# Nanobody mutations against an FkbM family methyltransferase

The target is an FkbM family methyltransferase from Actinomycetes.

Target sequence: MSRARHRGSQVSGCAVTRNDGLRRPLPRTAIERVAVTPLVRRIKLKAAEVVVPRLTRILPRDDLERLGSNYGGWWIPTSLIAEDSVVYAAGVGEDASFDLALIERFGCEVWAMDPTPRSIEYASRITEPRWHFLPFGLWKEDALVHFHPPADSAHVSHSATEVRGSGPGFDAQCHSLATFTEKLGHDHVDLLKMDIEGAEGAVLDWIAAERILPRVLCVEFDAPENPWVLRRRLGRLEAVGYVVRRTEGRNYTLTLG

Starting nanobody, numbered sequentially along the chain: EVQLVESGGGVVQPGGSLRLSCAASGFTLGDYNMYWYRQAAGIERELIAAIFSKDFTYYVDSVKGRFTISRDNSENTMYLQMNSLRAEDTGLYYCARVPKPNENLNEDFIDIWGQGTLVTVSS

Predicted starting complex, target first:
Amino acid sequence: MSRARHRGSQVSGCAVTRNDGLRRPLPRTAIERVAVTPLVRRIKLKAAEVVVPRLTRILPRDDLERLGSNYGGWWIPTSLIAEDSVVYAAGVGEDASFDLALIERFGCEVWAMDPTPRSIEYASRITEPRWHFLPFGLWKEDALVHFHPPADSAHVSHSATEVRGSGPGFDAQCHSLATFTEKLGHDHVDLLKMDIEGAEGAVLDWIAAERILPRVLCVEFDAPENPWVLRRRLGRLEAVGYVVRRTEGRNYTLTLG
Amino acid sequence: EVQLVESGGGVVQPGGSLRLSCAASGFTLGDYNMYWYRQAAGIERELIAAIFSKDFTYYVDSVKGRFTISRDNSENTMYLQMNSLRAEDTGLYYCARVPKPNENLNEDFIDIWGQGTLVTVSS
Repeated sequence: MSRARHRGSQVSGCAVTRNDGLRRPLPRTAIERVAVTPLVRRIKLKAAEVVVPRLTRILPRDDLERLGSNYGGWWIPTSLIAEDSVVYAAGVGEDASFDLALIERFGCEVWAMDPTPRSIEYASRITEPRWHFLPFGLWKEDALVHFHPPADSAHVSHSATEVRGSGPGFDAQCHSLATFTEKLGHDHVDLLKMDIEGAEGAVLDWIAAERILPRVLCVEFDAPENPWVLRRRLGRLEAVGYVVRRTEGRNYTLTLG
Repeated sequence: EVQLVESGGGVVQPGGSLRLSCAASGFTLGDYNMYWYRQAAGIERELIAAIFSKDFTYYVDSVKGRFTISRDNSENTMYLQMNSLRAEDTGLYYCARVPKPNENLNEDFIDIWGQGTLVTVSS
């Protein structure tokens, strides 16, 4: 509940297409179809927020500190970040306070990624030379993705899945983590923050499969998933070596080993 | 001495095409983020396209699908292919360099501007 509203960043998520009938991810149940209503989605997000941490082995670290604003901040293991660390921040919205705090604390370079028009405008006013901004989304693959606005009061995050009553959206270029690392000349990632409004599952599944494993993961889980789906996704991350170190609402801090 | 020199501007009818060039000297263009800006009379100049040092390309909505930014590292030159030109595309077109290691859209980071090349779209 400490996070600011992510209206500006909620369209930074990169979903390639709507969930269509020919390649629908997991068959949708009647409960899943009801979950596209804004109220039911909020209830599911709150349930996962409460239940999943209780089902998760959390192994705290003595070096955890919270950086950034009350609304946009994250817990990180400060002994794992240094001036030469490679830090990617996917999903900026209109709050770069975490990214700027990392730069202030460690002197590292941060590569921020957000394709939304509001975030691009916000980024154009940032003067920090170690903060790099790429007007692209993080996704499981390189693709041009159409983003739909939320159907309700704009306070509920939506994926690229079609929602009844949607107005016009926008198209954004998205890239995989592999493409970002290759193009930026990085052979590893020390910290990846993901606040990408429902795209996190597909990106995390891809990262685990391709074995490009950031040392530190900071992830907000915004998709309207039941607690069991989120728990299973965390289990896949644990299977490739991640350990949950801290939770705060829907925000998870994980480290590799 | 580092320099950017634009060329290829001219007068064209609506629906026509032009190809702008931005020749770089004194540095390797492929190592830098390079931008195209345009300025209509009486208006602040605006970013319209970018090519990042690692060949990511970005376009503002008003030119997406009509303009293509590219570069030729063997000629140390960046290009802007402008198709389906409209009257509102009329203006002075500038290329600009952002110093390494910055991948940033903030105009204040631009350290080198070209002198501009004029594009006039008129019937």

All structures and binding outcomes here come from computation, not from measurement.

## Trial 1: lysine 54 to tyrosine, phenylalanine 109 to tryptophan

Mutating lysine 54 to tyrosine and phenylalanine 109 to tryptophan gives a predicted loss against the starting design, our first template. Lys54, in the binder's CDR2 loop, lies against the target's helical Lys183 and Leu184, while Phe109 in CDR3 meets target Thr127 and Pro129. The larger rings may fit poorly, but the variant cannot be placed reliably, and neither mutation can be blamed alone.

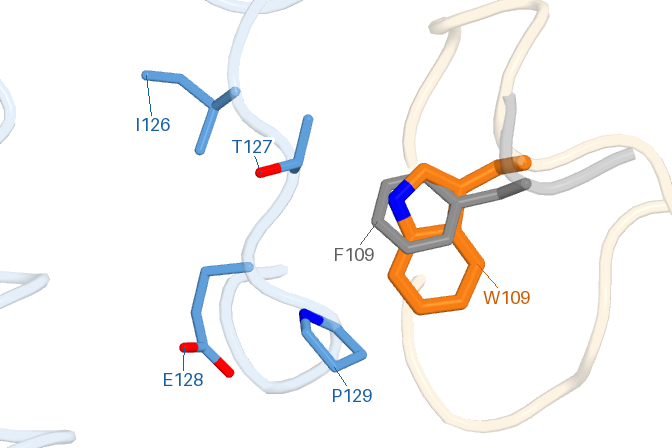
Phenylalanine 109 to tryptophan, overlaid on the template's pose, with the old side chain gray, the new one orange and target Ile126 through Pro129 blue. The close-ups each come from a single predicted structure, whose polar contacts are dashed; the text counts only contacts that most of the models share.

## Trial 2: lysine 54 to isoleucine, phenylalanine 56 to leucine

With lysine 54 to isoleucine and phenylalanine 56 to leucine, both in CDR2, the modelled interface improves. Ile54 still touches target Lys183 but gives up a backbone hydrogen bond to it and the contact with Leu184. Leu56 keeps target Phe136 and His175 while releasing Thr179, Phe180 and Lys183.

Lost contacts do not explain a gain. Removing a positive charge beside target Lys183 may help, although the two mutations are not tested separately. Both enter the template.

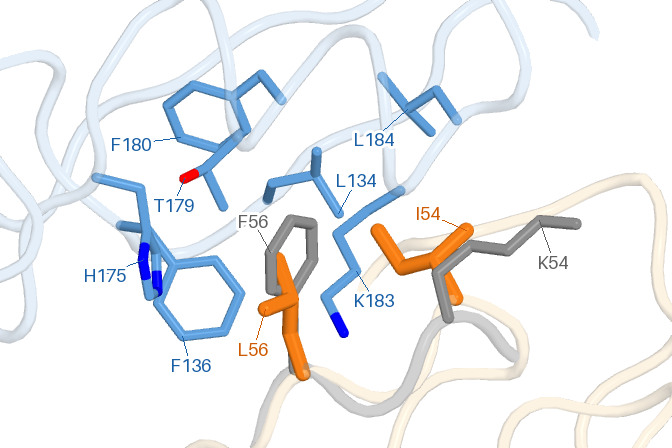
Lysine 54 to isoleucine and phenylalanine 56 to leucine, with target Phe136, His175, Lys183 and Leu184.

## Trial 3: isoleucine 54 to valine

Shortening isoleucine 54 to valine ranks worse. Valine is also branched and hydrophobic, and it touches target Leu184 as well as Lys183, so the contacts leave this loss unexplained.

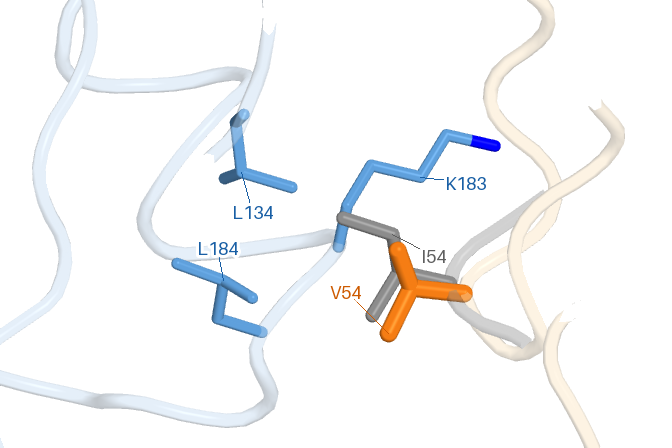
Isoleucine 54 to valine, beside target Leu134, Lys183 and Leu184.

## Trial 4: isoleucine 54 to glutamine

The predicted effect of isoleucine 54 to glutamine is negative. Gln54 stays against target Lys183 and adds a backbone hydrogen bond to it, but the binder's Glu103 loses its main-chain bond with target Phe133. That cost in CDR3 may outweigh the local addition.

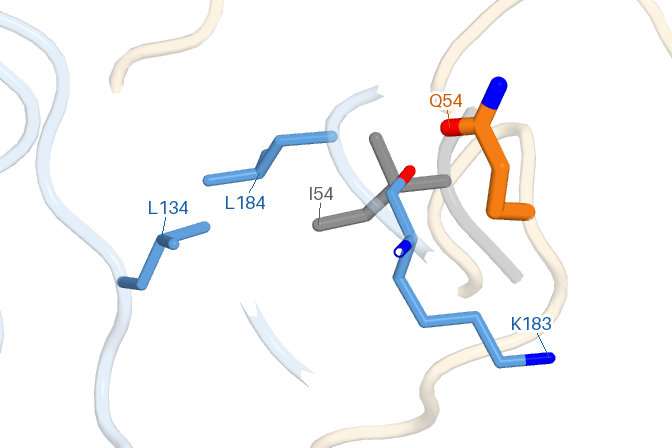
Isoleucine 54 to glutamine, beside target Leu134, Lys183 and Leu184.

## Trial 5: leucine 56 to glutamine

Changing leucine 56 to glutamine makes the modelled interface deteriorate. Gln56 retains target Phe136 and His175, and contacts appear elsewhere, including a salt bridge from binder Asp55 to target Lys183. A polar amide probably suits these aromatic neighbors less well than leucine does.

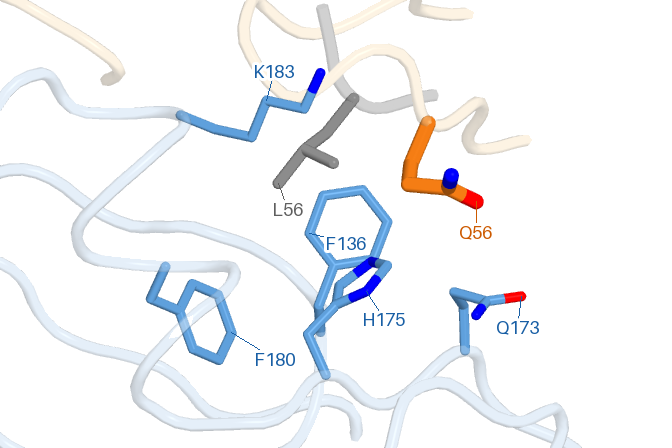
Leucine 56 to glutamine, near target Phe136, His175 and Lys183.

## Trial 6: leucine 56 to valine

Leucine 56 to valine brings a large predicted loss. No dependable pose emerges, so the explanation is tentative: valine is shorter and branches closer to the backbone, and may fail to reach target Phe136 and His175 as leucine does.

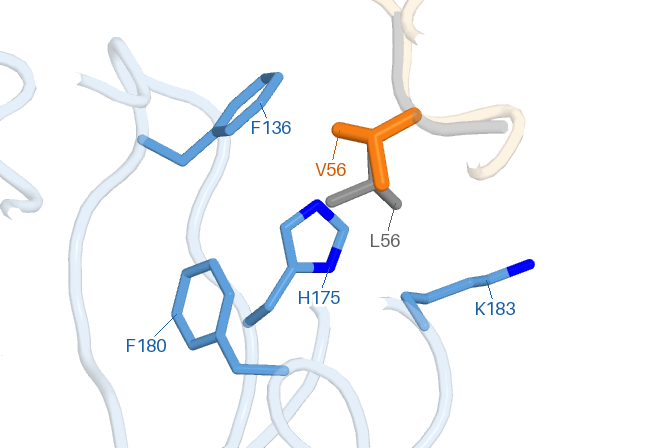
Leucine 56 to valine, overlaid on the template's pose near target Phe136 and His175.

## Trial 7: tyrosine 58 to leucine, asparagine 106 to threonine

The pairing of tyrosine 58 to leucine with asparagine 106 to threonine ranks worse. In the template, Tyr58 of CDR2 rests on target Ile120, Pro135 and Phe136, and Asn106 of CDR3 hydrogen-bonds to the backbone of target Ser124. Losing either the broad ring or the amide could matter, but the variant's placement is uncertain.

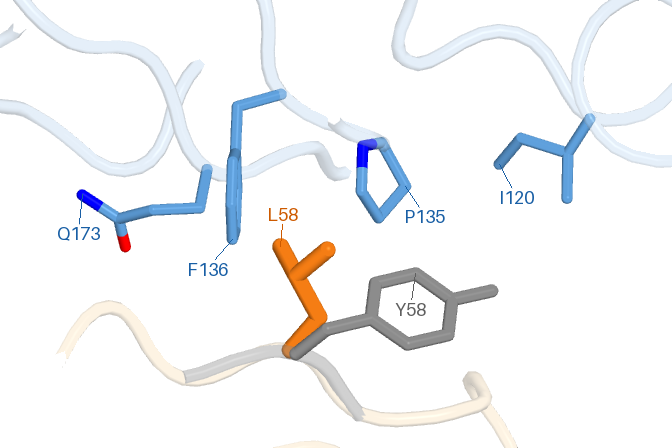
Tyrosine 58 to leucine, overlaid on the template's pose near target Ile120, Pro135 and Phe136.

## Trial 8: aspartate 55 to lysine, tyrosine 58 to isoleucine

Together, aspartate 55 to lysine and tyrosine 58 to isoleucine have a strongly negative predicted effect. The template's Asp55 only grazes target Lys183, yet reversing its charge could introduce repulsion. The binder also loses its ring at 58. With two mutations and no trustworthy pose, the causes cannot be separated.

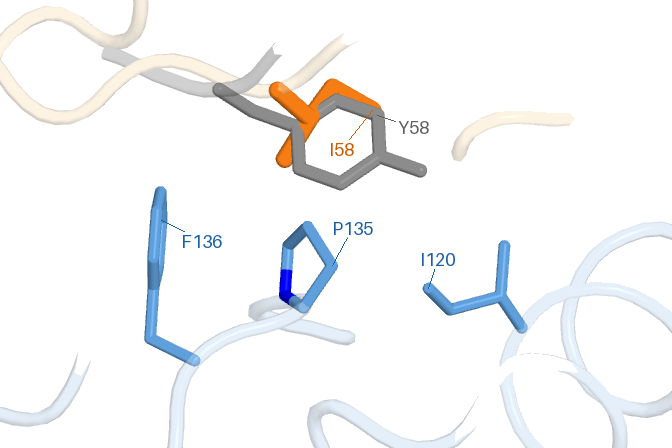
Tyrosine 58 to isoleucine, with target Ile120, Pro135 and Phe136.

## Trial 9: isoleucine 54 to tryptophan

Enlarging isoleucine 54 to tryptophan produces a predicted loss. Where isoleucine meets only target Lys183, tryptophan also reaches Leu134, Phe180 and Leu184. These hydrophobic contacts look reasonable and do not account for the result: touching more of the target need not improve a design.

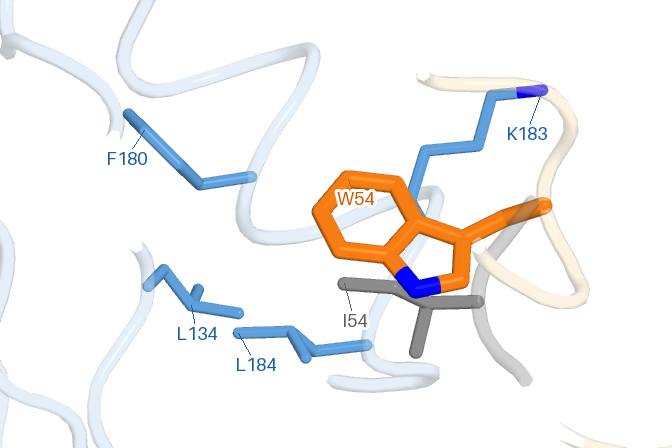
Isoleucine 54 to tryptophan, among target Leu134, Phe180, Lys183 and Leu184.

## Trial 10: leucine 56 to tyrosine, asparagine 106 to histidine

With leucine 56 to tyrosine and asparagine 106 to histidine, the modelled interface deteriorates sharply. Tyrosine might crowd target Phe136 and His175, and histidine might disrupt the hydrogen bond to target Ser124. Both ideas are guesses, since the variant has no reliable placement.

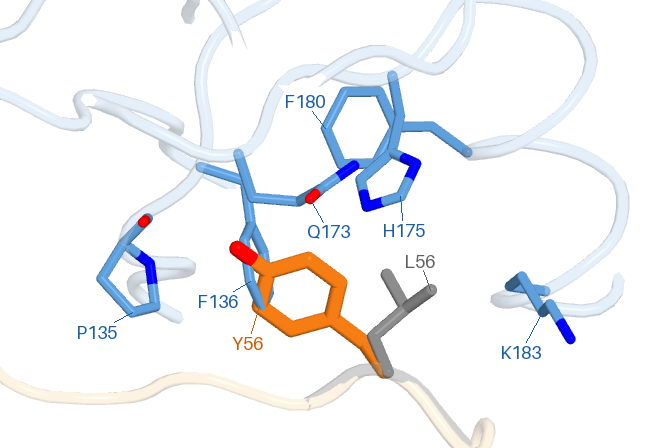
Leucine 56 to tyrosine, overlaid on the template's pose near target Phe136, His175 and Phe180.

## Trial 11: leucine 56 to tyrosine, phenylalanine 109 to tyrosine

Combining leucine 56 to tyrosine with phenylalanine 109 to tyrosine ranks far worse. The second mutation adds a hydroxyl to a ring that rests on target Thr127 in the template, and the new pose is again unresolved. Sharing Tyr56 with the previous trial casts suspicion on that residue without isolating it.

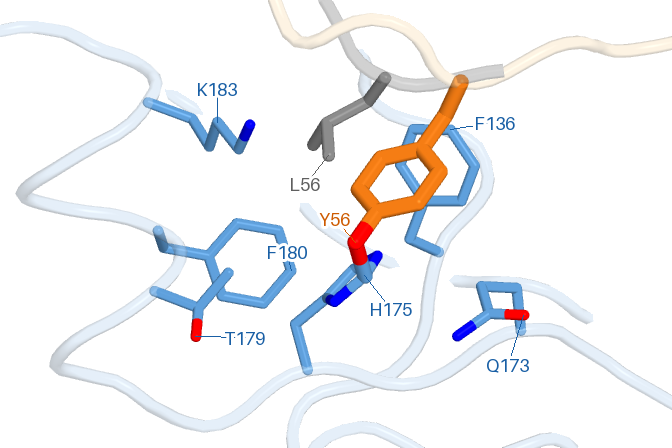
Leucine 56 to tyrosine, with target Phe136, His175, Thr179 and Phe180.

## Trial 12: tyrosine 58 to methionine

Tyrosine 58 to methionine is a predicted loss. Met58 keeps target Pro135 but no longer reaches Ile120 or Phe136. A narrow, flexible chain seems unable to cover this hydrophobic patch as a flat ring does.

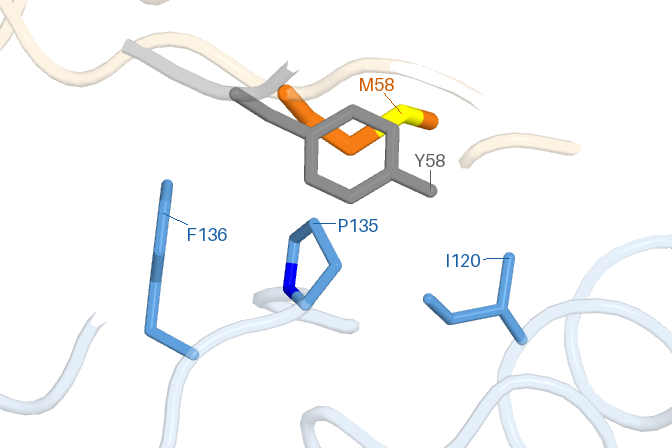
Tyrosine 58 to methionine, with target Ile120, Pro135 and Phe136.

## Trial 13: leucine 56 to isoleucine, tyrosine 58 to phenylalanine

Mutating leucine 56 to isoleucine and tyrosine 58 to phenylalanine causes a large predicted loss. Both template residues touch target Phe136, and the variant's contacts cannot be assigned confidently. Isoleucine branches next to the backbone, like the valine in trial 6, which suggests that this shape is unwelcome at 56. Removing the hydroxyl at 58 could also contribute.

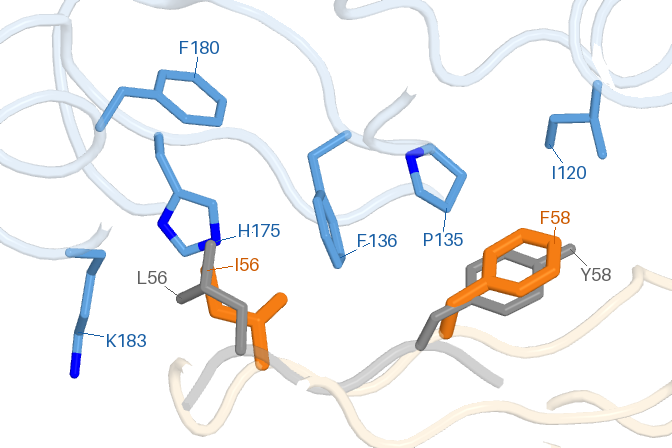
Leucine 56 to isoleucine and tyrosine 58 to phenylalanine, with target Ile120, Pro135, Phe136 and His175.

## Trial 14: isoleucine 54 to valine, proline 101 to glycine

Isoleucine 54 to valine plus proline 101 to glycine leaves the ranking essentially unchanged. Val54 again adds target Leu184, and Gly101 in CDR3 preserves proline's backbone hydrogen bond to target His132. Because valine alone ranks worse, glycine may compensate, perhaps through flexibility. Neither mutation is carried forward.

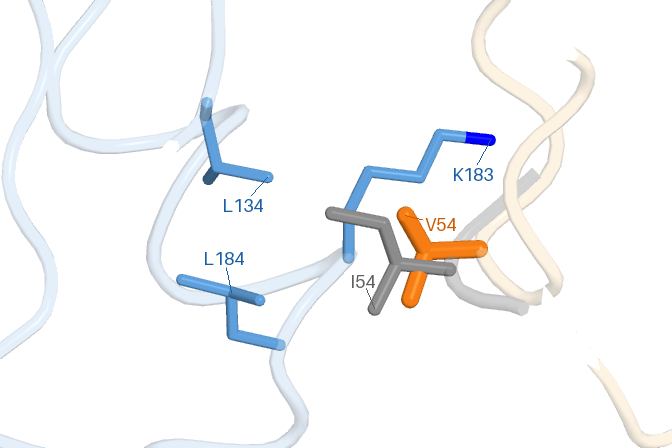
Isoleucine 54 to valine, with target Leu134, Lys183 and Leu184.

## Trial 15: glutamate 103 to phenylalanine

Changing glutamate 103 to phenylalanine yields a large predicted gain. In the template, this CDR3 residue contributes only a main-chain hydrogen bond with target Phe133. Phe103 keeps it, adds a backbone bond to target His132, and settles against Trp111, His132, Leu134 and Leu184.

This largely aromatic and hydrophobic surface, formed mostly by strands, probably suits a ring better than a carboxylate, which is costly to remove from water. The binder's Phe52 loses contact with target Leu134, apparently an affordable exchange. The variant becomes the template.

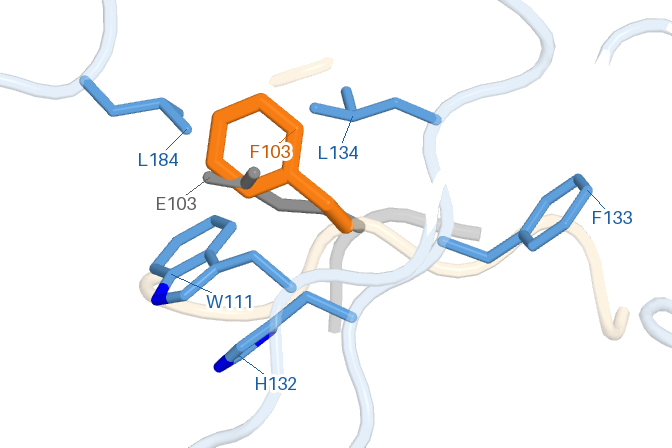
Glutamate 103 to phenylalanine, with target Trp111, His132, Phe133, Leu134 and Leu184.

## Trial 16: asparagine 102 to isoleucine

The neighboring mutation, asparagine 102 to isoleucine, ranks better. Asn102 hydrogen-bonds to the backbone of target Pro129, whereas Ile102 leans against that loop residue. Covering a nonpolar proline may be worth more than a hydrogen bond that water could also supply. Ile102 joins the template.

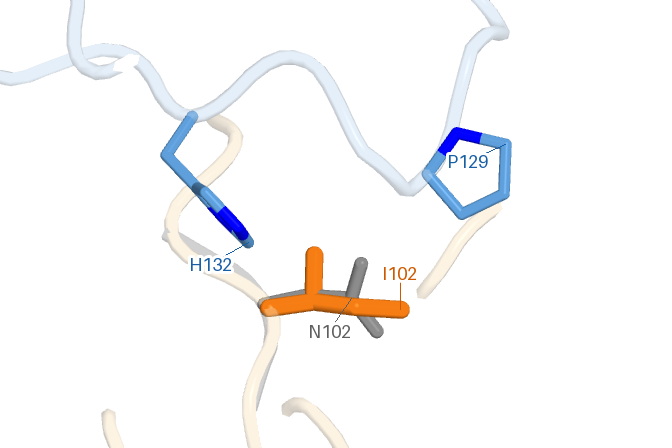
Asparagine 102 to isoleucine, beside target Pro129 and His132.

## Trial 17: tyrosine 58 to tryptophan

The predicted effect of tyrosine 58 to tryptophan is about neutral. Both rings cover target Ile120, Pro135 and Phe136, consistent with a broad aromatic face being what matters here. The template keeps Tyr58.

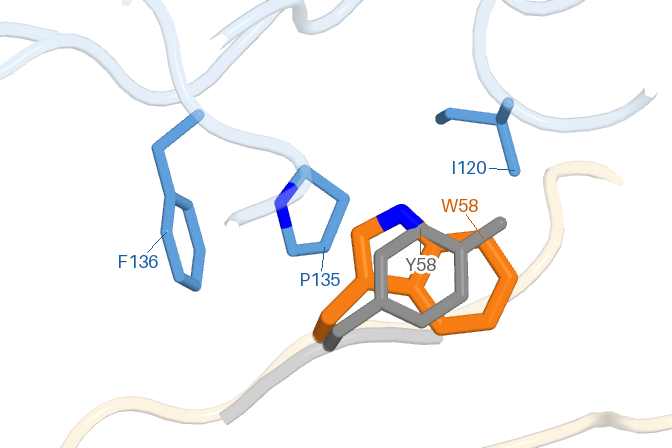
Tyrosine 58 to tryptophan, with target Ile120, Pro135 and Phe136.

## The resulting design and the target's preferences

The best design comes from trial 16 and ranks far better than the start, with a confidently modelled interface. It carries lysine 54 to isoleucine, phenylalanine 56 to leucine, asparagine 102 to isoleucine and glutamate 103 to phenylalanine.

Final sequence: EVQLVESGGGVVQPGGSLRLSCAASGFTLGDYNMYWYRQAAGIERELIAAIFSIDLTYYVDSVKGRFTISRDNSENTMYLQMNSLRAEDTGLYYCARVPKPIFNLNEDFIDIWGQGTLVTVSS

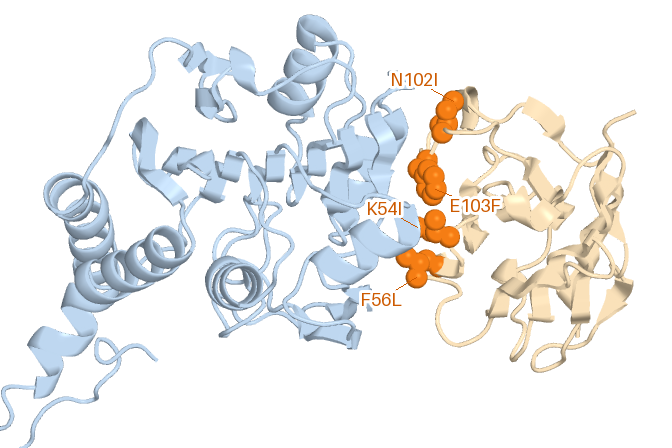
The final complex, with the target pale blue, the binder pale orange and side chains that differ from the start as orange spheres.

In CDR3, the predictions favor hydrophobic packing alongside backbone hydrogen bonds. The clearest preference is for phenylalanine at 103, against target Trp111, His132 and Leu134, followed by isoleucine at 102, against target Pro129. The binder's Asn104 and Asn106 bond to the target's backbone, Leu105 meets target Phe133 and Pro135, and Phe109 meets target Thr127 and Pro129, though none of these four is tested alone.

In CDR2, the predictions favor isoleucine at 54 beside target Lys183, leucine at 56 against target Phe136 and His175, and tyrosine or tryptophan at 58. That ring shares target Pro135 and Phe136 with the binder's Phe52. They disfavor glutamine or tryptophan at 54, valine there on its own, glutamine or valine at 56, and methionine at 58. Tyrosine and isoleucine at 56 also look risky, although that evidence comes only from paired mutations.